The target was the co-chaperone DjlA N-terminal domain-containing protein.

Target sequence: MSFFDKVNGAINCGRDELSRQVGRFKNKKFMQGTVAVCARIAVSSDGVSSEEKQKMMGFLRSSEELKVFDTNEVIEFFNKLVSSFDFDVEIGKGETMKYILALKDQPEAAQLALRVGIAVAKSDGNFDQDEKLASREIAIALGFDPAEFGL

Starting minibinder: SFSPAEEASIMRIGLQLYEDLGPAGLDLVRRASDHGDEEAIRRLERAAQRMPPEDRDLLLRFLAEARQ

A model of the two together, with the target as the first chain:
Amino acid sequence: MSFFDKVNGAINCGRDELSRQVGRFKNKKFMQGTVAVCARIAVSSDGVSSEEKQKMMGFLRSSEELKVFDTNEVIEFFNKLVSSFDFDVEIGKGETMKYILALKDQPEAAQLALRVGIAVAKSDGNFDQDEKLASREIAIALGFDPAEFGL
Amino acid sequence: SFSPAEEASIMRIGLQLYEDLGPAGLDLVRRASDHGDEEAIRRLERAAQRMPPEDRDLLLRFLAEARQ
């Protein structure tokens, strides 16, 4: 097995560990907060890709308790949050941050939600400056140091 | 085959690339290894600069080989 094959295996281990940590959270509040982080970051770029939605769902399905949420209902919630930016960007920010800040009392859940949102945003290789700034704003609002997330 | 120290270094490299690049790191590594893609190699070299010297030097060695 080549050096680069082993490196790719290790990259996959990092993704699998994040999925495993997500799988420990078993409540709707975490699902909605994580989806809101994903939506807030995704709207800051010019495209919300189907790959980002698929990666988000992959992380959420890591929890047996979160499997009870219908895939269509989760995607509809995501789309609703994204669409809240259409009329007024500040309304969209307020709506997403409501769900994100609901996690503030659970620092471990909030940290994982932000890590998931960043990983989802990076899934197509285009983590641009606008997505990075949105991620930084979320980190600061949750009381985290952005540097801890590679921001 | 790789030594135990090299295997540990490879694991740290991959975890750091996931932290820095996310899933896109897989594509960059494939492009570097399969075709010596110069852009992919430069991005991986930039990520290497944030690694401990042992890990950085190992990654840079194989990136240099891939460039040829």
């Amino acid at each position: 097995m080549s050096f680069f094959d082993k490196v790719n295996g290790a990259i996959n281990c990092g993704r699998d560990e994040l999925s495993r940590q997500v799988g420990r959270f078993k409540n709707k509040k975490f699902m909605q907060g994580t989806v809101a982080v994903c939506a807030r970051i995704a709207v800051s770029s010019d495209g919300v890709s189907s790959e980002e939605k698929q990666k988000m769902m992959g992380f959420l399905r890591s929890s047996e308790e979160l499997k009870v949420f219908d895939t269509n209902e989760v995607i509809e919630f995501f789309n609703k949050l994204v669409s809240s930016f259409d009329f007024d960007v500040e309304i969209g920010k307020g709506e997403t941050m409501k769900y994100i800040l609901a996690l503030k009392d659970q620092p471990e859940a909030a940290q994982l939600a932000l890590r998931v949102g960043i990983a989802v945003a990076k899934s197509d290789g285009n983590f641009d400056q606008d997505e990075k700034l949105a991620s930084r704003e979320i980190a600061i609002a949750l009381g985290f140091d952005p540097a801890e997330f590679g921001l | 085959s790789f030594s135990p120290a090299e295997e540990a270094s490879i694991m740290r490299i991959g975890l750091q690339l996931y932290e820095d690049l996310g899933p896109a790191g897989l594509d960059l590594v494939r492009r570097a290894s399969d075709h010596g893609d110069e852009e992919a190699i430069r991005r991986l070299e930039r990520a290497a600069q944030r690694m401990p010297p042992e890990d950085r030097d190992l990654l840079l060695r194989f990136l240099a080989e891939a460039r040829q």

All structures and outcomes here were computed, not measured in an assay.

Trial 1 made G14E+L17E in helix 1 of the starting binder, and predicted affinity was lower. Neither design had a reliable placement on the target, so no contact explained the drop.

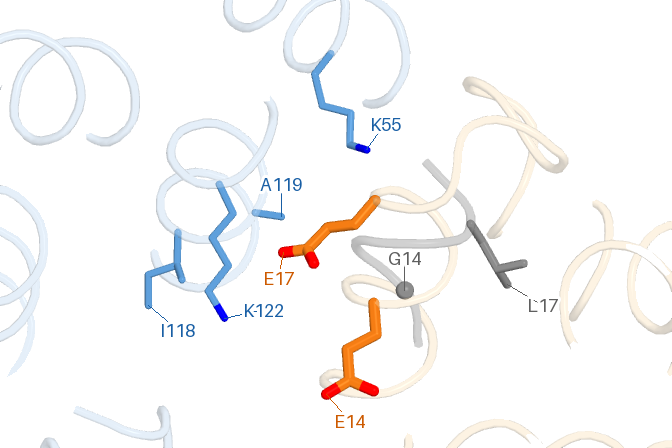
G14E+L17E with target Lys55, Ile118, Ala119 and Lys122, the old binder overlaid on the new pose (old side chains gray, new ones orange, target residues blue). In every panel, a dashed line is a polar contact in that particular model; the discussion ignores those that don't recur across predictions.

In trial 2, the L17P variant was predicted to bind worse. Proline may have disrupted helix 1, but the binding mode remained unresolved.

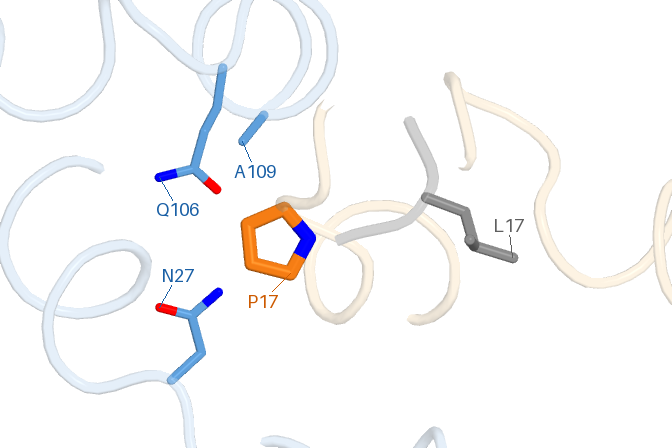
L17P with target Asn27, Gln106 and Ala109, the old binder overlaid on the new pose.

Trial 3, G14W, came out with poorer predicted binding. Replacing glycine with a large aromatic side chain in helix 1 produced no dependable interface to interpret.

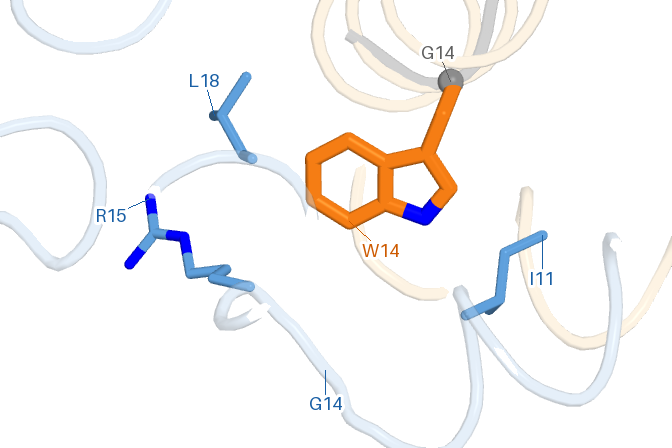
G14W with target Ile11, Gly14, Arg15 and Leu18, the old binder overlaid on the new pose.

In trial 4, modelled binding after G25N+F62L was worse than that of the parent sequence, still the starting design. These substitutions in helices 2 and 4 left the placement uncertain and the loss unexplained.

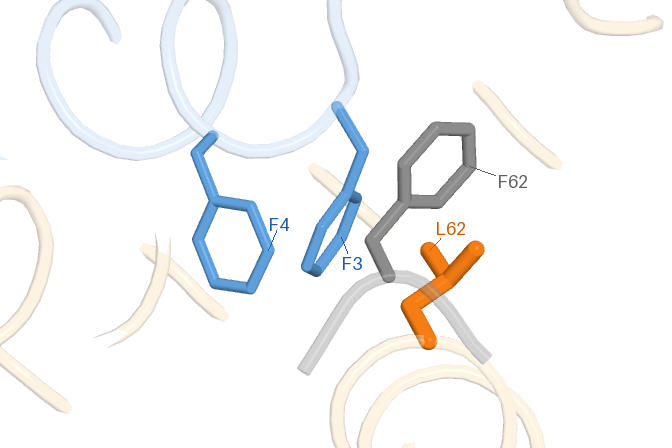
F62L with target Phe3 and Phe4.

When Y18L was introduced in trial 5, the predicted complex was tighter. The binder now took a defined position, with its Leu18, in helix 1, against target Ile11, Gly14 and Arg15. Leucine plausibly suited the space over a helical glycine flanked by aliphatic carbons, though this did not show why tyrosine had fared worse. The variant became the parent sequence.

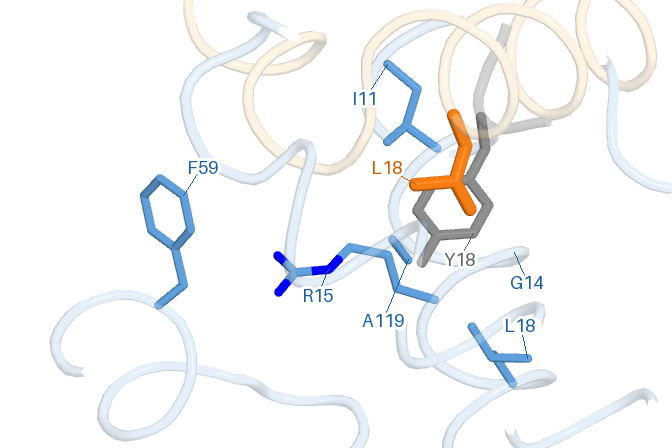
Y18L with target Ile11, Gly14, Arg15, Leu18, Phe59 and Ala119.

The L18S+F62L variant of trial 6 showed far poorer predicted binding. Binder Leu18 had covered target Ile11, Gly14 and Arg15, and binder Phe62, in helix 4, had rested on target Phe3 and Phe4. The variant no longer docked reliably, probably because hydrophobic packing was reduced, though neither substitution was isolated.

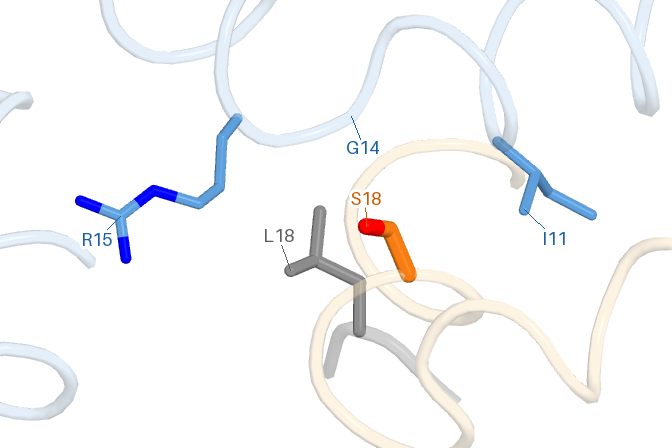
L18S with target Ile11, Gly14 and Arg15.

After L26T in trial 7, computed affinity was lower. This helix 2 position kept its backbone hydrogen bond to target Asn8 and its packing against Asn8 and Ile11, but the shorter threonine missed target Asn12. Binder Arg43 also lost contact with target Gly125. Either loss may have contributed, and leucine stayed.

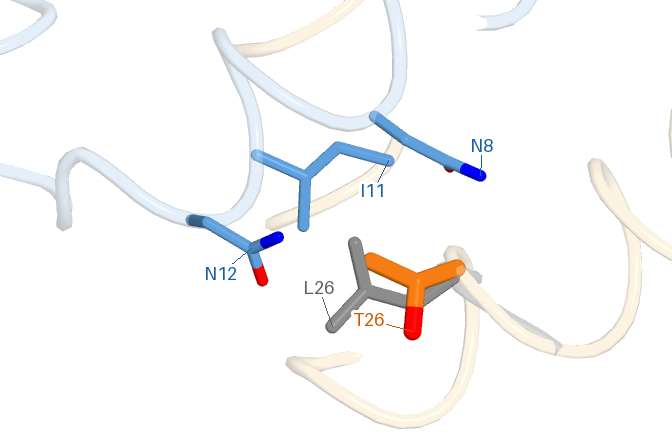
L26T with target Asn8, Ile11 and Asn12, the old binder overlaid on the new pose.

In trial 8, the M11V variant was expected to bind worse. Binder Met11, in helix 1, had lain across target Ala10 and Cys13, whereas valine only grazed Ala10. Reaching these small residues apparently took a longer side chain, and methionine was retained.

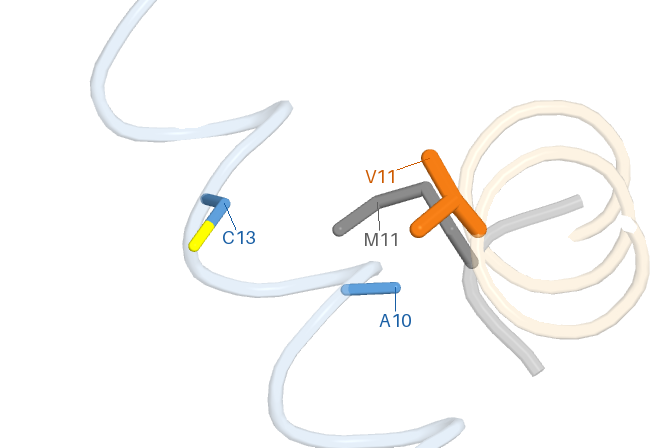
M11V with target Ala10 and Cys13.

Trial 9, G25L+F62Y, gave much poorer predicted binding and no trustworthy pose. Binder Gly25 had sat just beside target Asn8 and Ile11, where leucine may have been too bulky. Tyrosine may also have brought an unwelcome hydroxyl to target Phe3 and Phe4. The effects could not be separated.

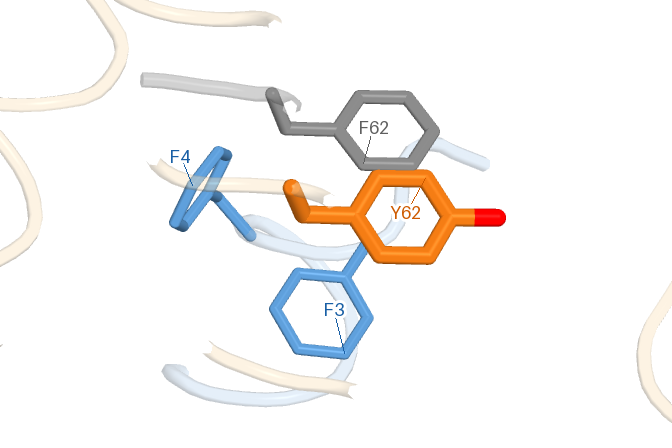
F62Y with target Phe3 and Phe4.

In trial 10, modelled binding after G25A was about on par with that of the parent sequence. Alanine brushed target Asn8 and Ile11 as glycine had, while binder Leu26 lost its backbone hydrogen bond to Asn8. A methyl group seemed to fit, but it was not carried forward.

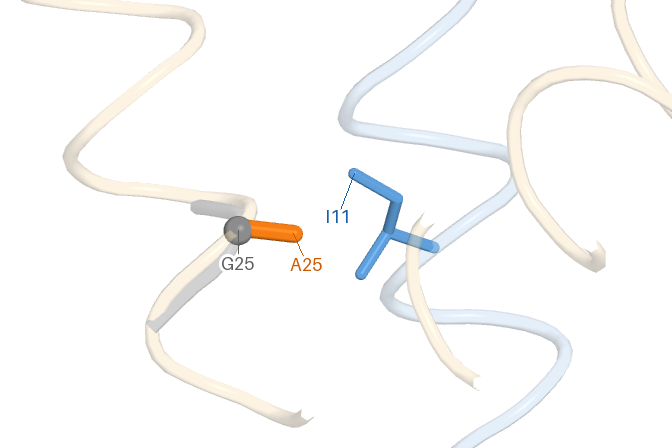
G25A with target Ile11.

When G14V+E19K+R30Y was introduced in trial 11, the predicted complex was far weaker, and its arrangement became uncertain. Binder Gly14 had lightly touched target Val7, Ala10 and Ile11, so valine may have crowded that helix. Binder Glu19, whose charge was reversed, had hydrogen-bonded to target Lys122 and Gly150, while binder Arg30 had only skimmed target Asn8. No single substitution could be blamed.

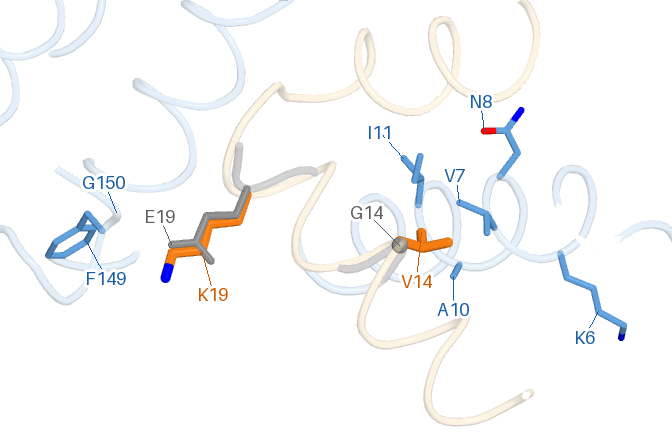
G14V+E19K with target Lys6, Val7, Asn8, Ala10, Ile11, Phe149 and Gly150, the variant overlaid on the earlier design's pose.

The L21E variant of trial 12 showed essentially unchanged predicted binding and was not kept. Binder Leu21, in helix 1, had made glancing contact with target Lys122 and Gly125, and glutamate kept only the first, forming no salt bridge. Binder Arg43 again left target Gly125. Position 21 appeared peripheral.

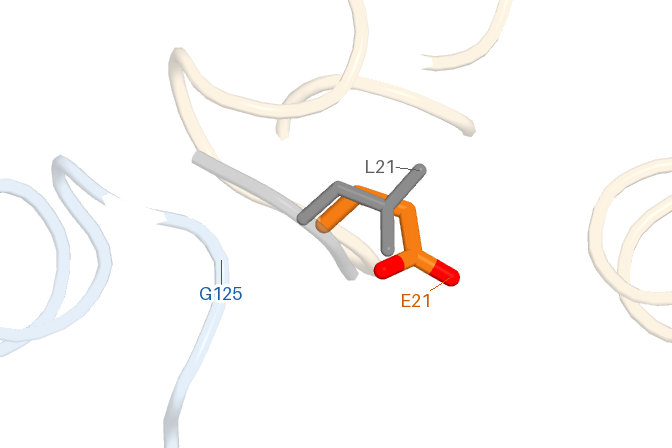
L21E with target Gly125.

After E19R+L59F in trial 13, computed affinity was about the same. Binder position 19 kept its backbone hydrogen bond to target Lys122, while its side chain switched from the backbone of target Gly150 to that of Ala147, which may explain why either charge served. In helix 4, binder Phe59 met target Phe3 as leucine had, though binder Ile13 lost contact with that ring. The parent sequence stood.

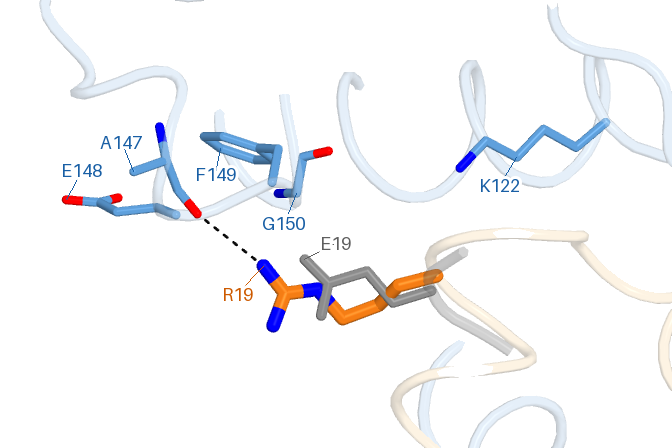
E19R with target Lys122, Ala147, Glu148, Phe149 and Gly150.

In trial 14, the L18Y+A24Y+D34N variant was predicted to bind far better, and it became the parent sequence. The restored binder Tyr18 kept leucine's contacts, reached target Leu18 and hydrogen-bonded to target Glu65. In helix 2, binder Tyr24 spread over the target loop of Ser123, Asp124 and Gly125, where alanine had met only Asp124. Binder position 34 made no lasting contact before or after. Packing between binder Ile13 and target Phe3 was lost, as was the backbone hydrogen bond from binder Leu26 to target Asn8.

The tyrosines offered plausible sources of the gain, each pairing a broad ring with a polar tip, but neither was isolated here. Since Y18L had helped earlier, the value of binder Tyr18 apparently depended on the rest of the sequence.

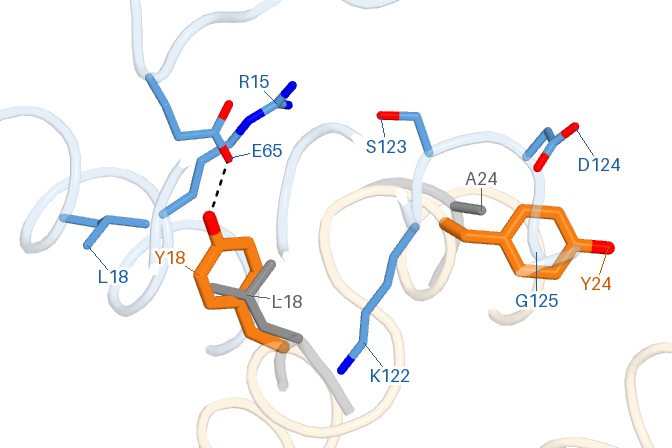
L18Y+A24Y with target Arg15, Leu18, Glu65, Lys122, Ser123, Asp124 and Gly125.

Trial 15, G25A+L26T, brought improved predicted binding, and both substitutions were carried forward. Binder Ala25 settled against target Ile11, which glycine had only grazed, while binder Thr26 held target Asn8 and Ile11 but gave up Asn12. Binder Pro23 gained target Ala119, and binder Tyr24 lost target Ser123. Singly, on an earlier parent sequence, these substitutions had been neutral and harmful respectively, so the gain may have depended on their pairing or on the new background.

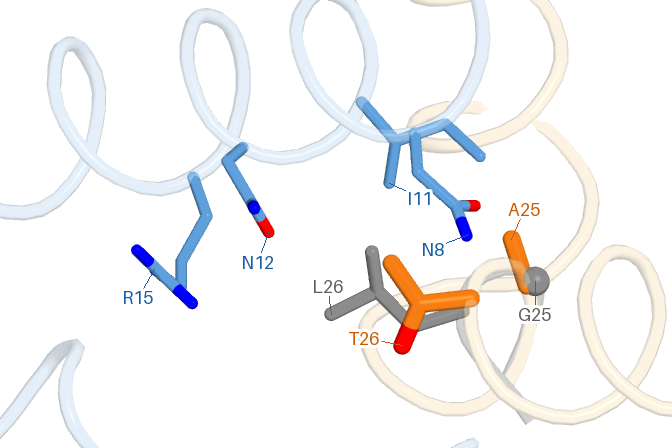
G25A+L26T with target Asn8, Ile11, Asn12 and Arg15.

In trial 16, modelled binding after T26Q+S33Q was worse than that of the parent sequence. Binder Gln26 still lay against target Ile11 and formed hydrogen bonds to target Asn12, Arg15 and the Asn8 backbone. Further along helix 2, binder Gln33 kept serine's contact with target Phe4 and added hydrogen bonds to target Ser2 and Asp5. Binder Tyr24 also regained target Ser123. These gains did not explain the decline; possibly they failed to repay the cost of ordering and desolvating flexible glutamines.

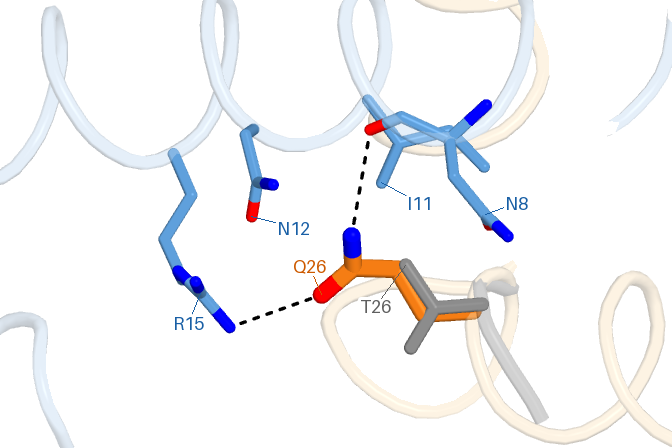
T26Q with target Asn8, Ile11, Asn12 and Arg15.

When F2Q+A25R+L59I was introduced in trial 17, the predicted complex was much weaker and could not be placed reliably. Binder Phe2, in a loop, had covered target Phe3 and Lys6, binder Ala25 had met target Ile11, and binder Leu59 had met target Phe3. Removing a ring, forcing arginine into a close nonpolar contact and moving a side-chain branch could each have contributed.

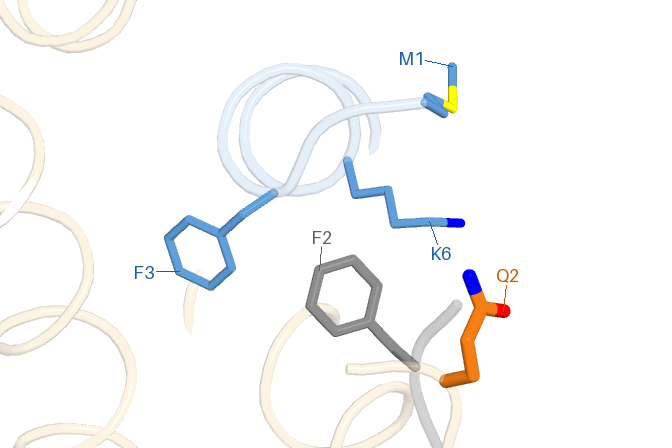
F2Q with target Met1, Phe3 and Lys6, the variant overlaid on the earlier design's pose.

The best design came from trial 15 and differed from the start by A24Y+G25A+L26T+D34N. It had a confidently modelled interface and far better predicted binding.

Final sequence: SFSPAEEASIMRIGLQLYEDLGPYATDLVRRASNHGDEEAIRRLERAAQRMPPEDRDLLLRFLAEARQ

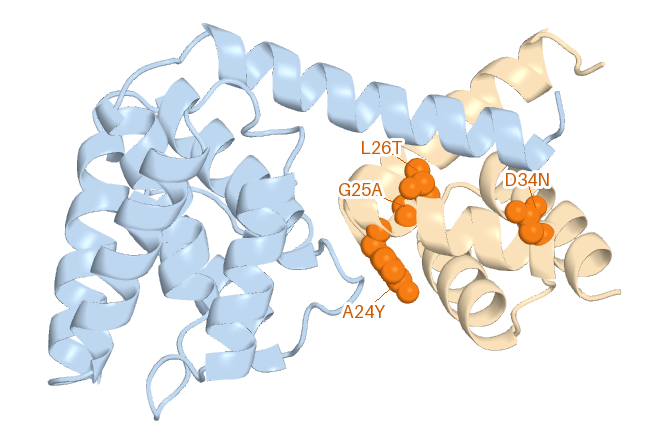
The whole final complex, with the target pale blue, the binder pale orange and side chains that differ from the start as orange spheres.

The predictions favored largely hydrophobic coverage of the target's N-terminal helix. Binder Phe2, Ile10, Val29, Leu58, Leu59, Phe62 and Leu63 surrounded target Phe3 and Phe4, although none was varied alone. Further along, the long binder Met11 reached target Ala10 and Cys13, while binder Leu17 and the compact pair Ala25 and Thr26 met target Ile11. Tyrosines were favored together at partly polar sites, binder Tyr18 reaching target Glu65 and binder Tyr24 covering target Asp124 and Gly125. Binder positions 19 and 21 tolerated some changes of charge.

The predictions disfavored shortening binder Met11 and placing proline at 17 or tryptophan at 14. Combined substitutions also cautioned against other replacements for binder Gly14, side chains larger than alanine at 25, glutamines at 26 and 33, and giving up binder Phe2 or Phe62. Extra hydrogen bonds did not by themselves ensure tighter predicted binding.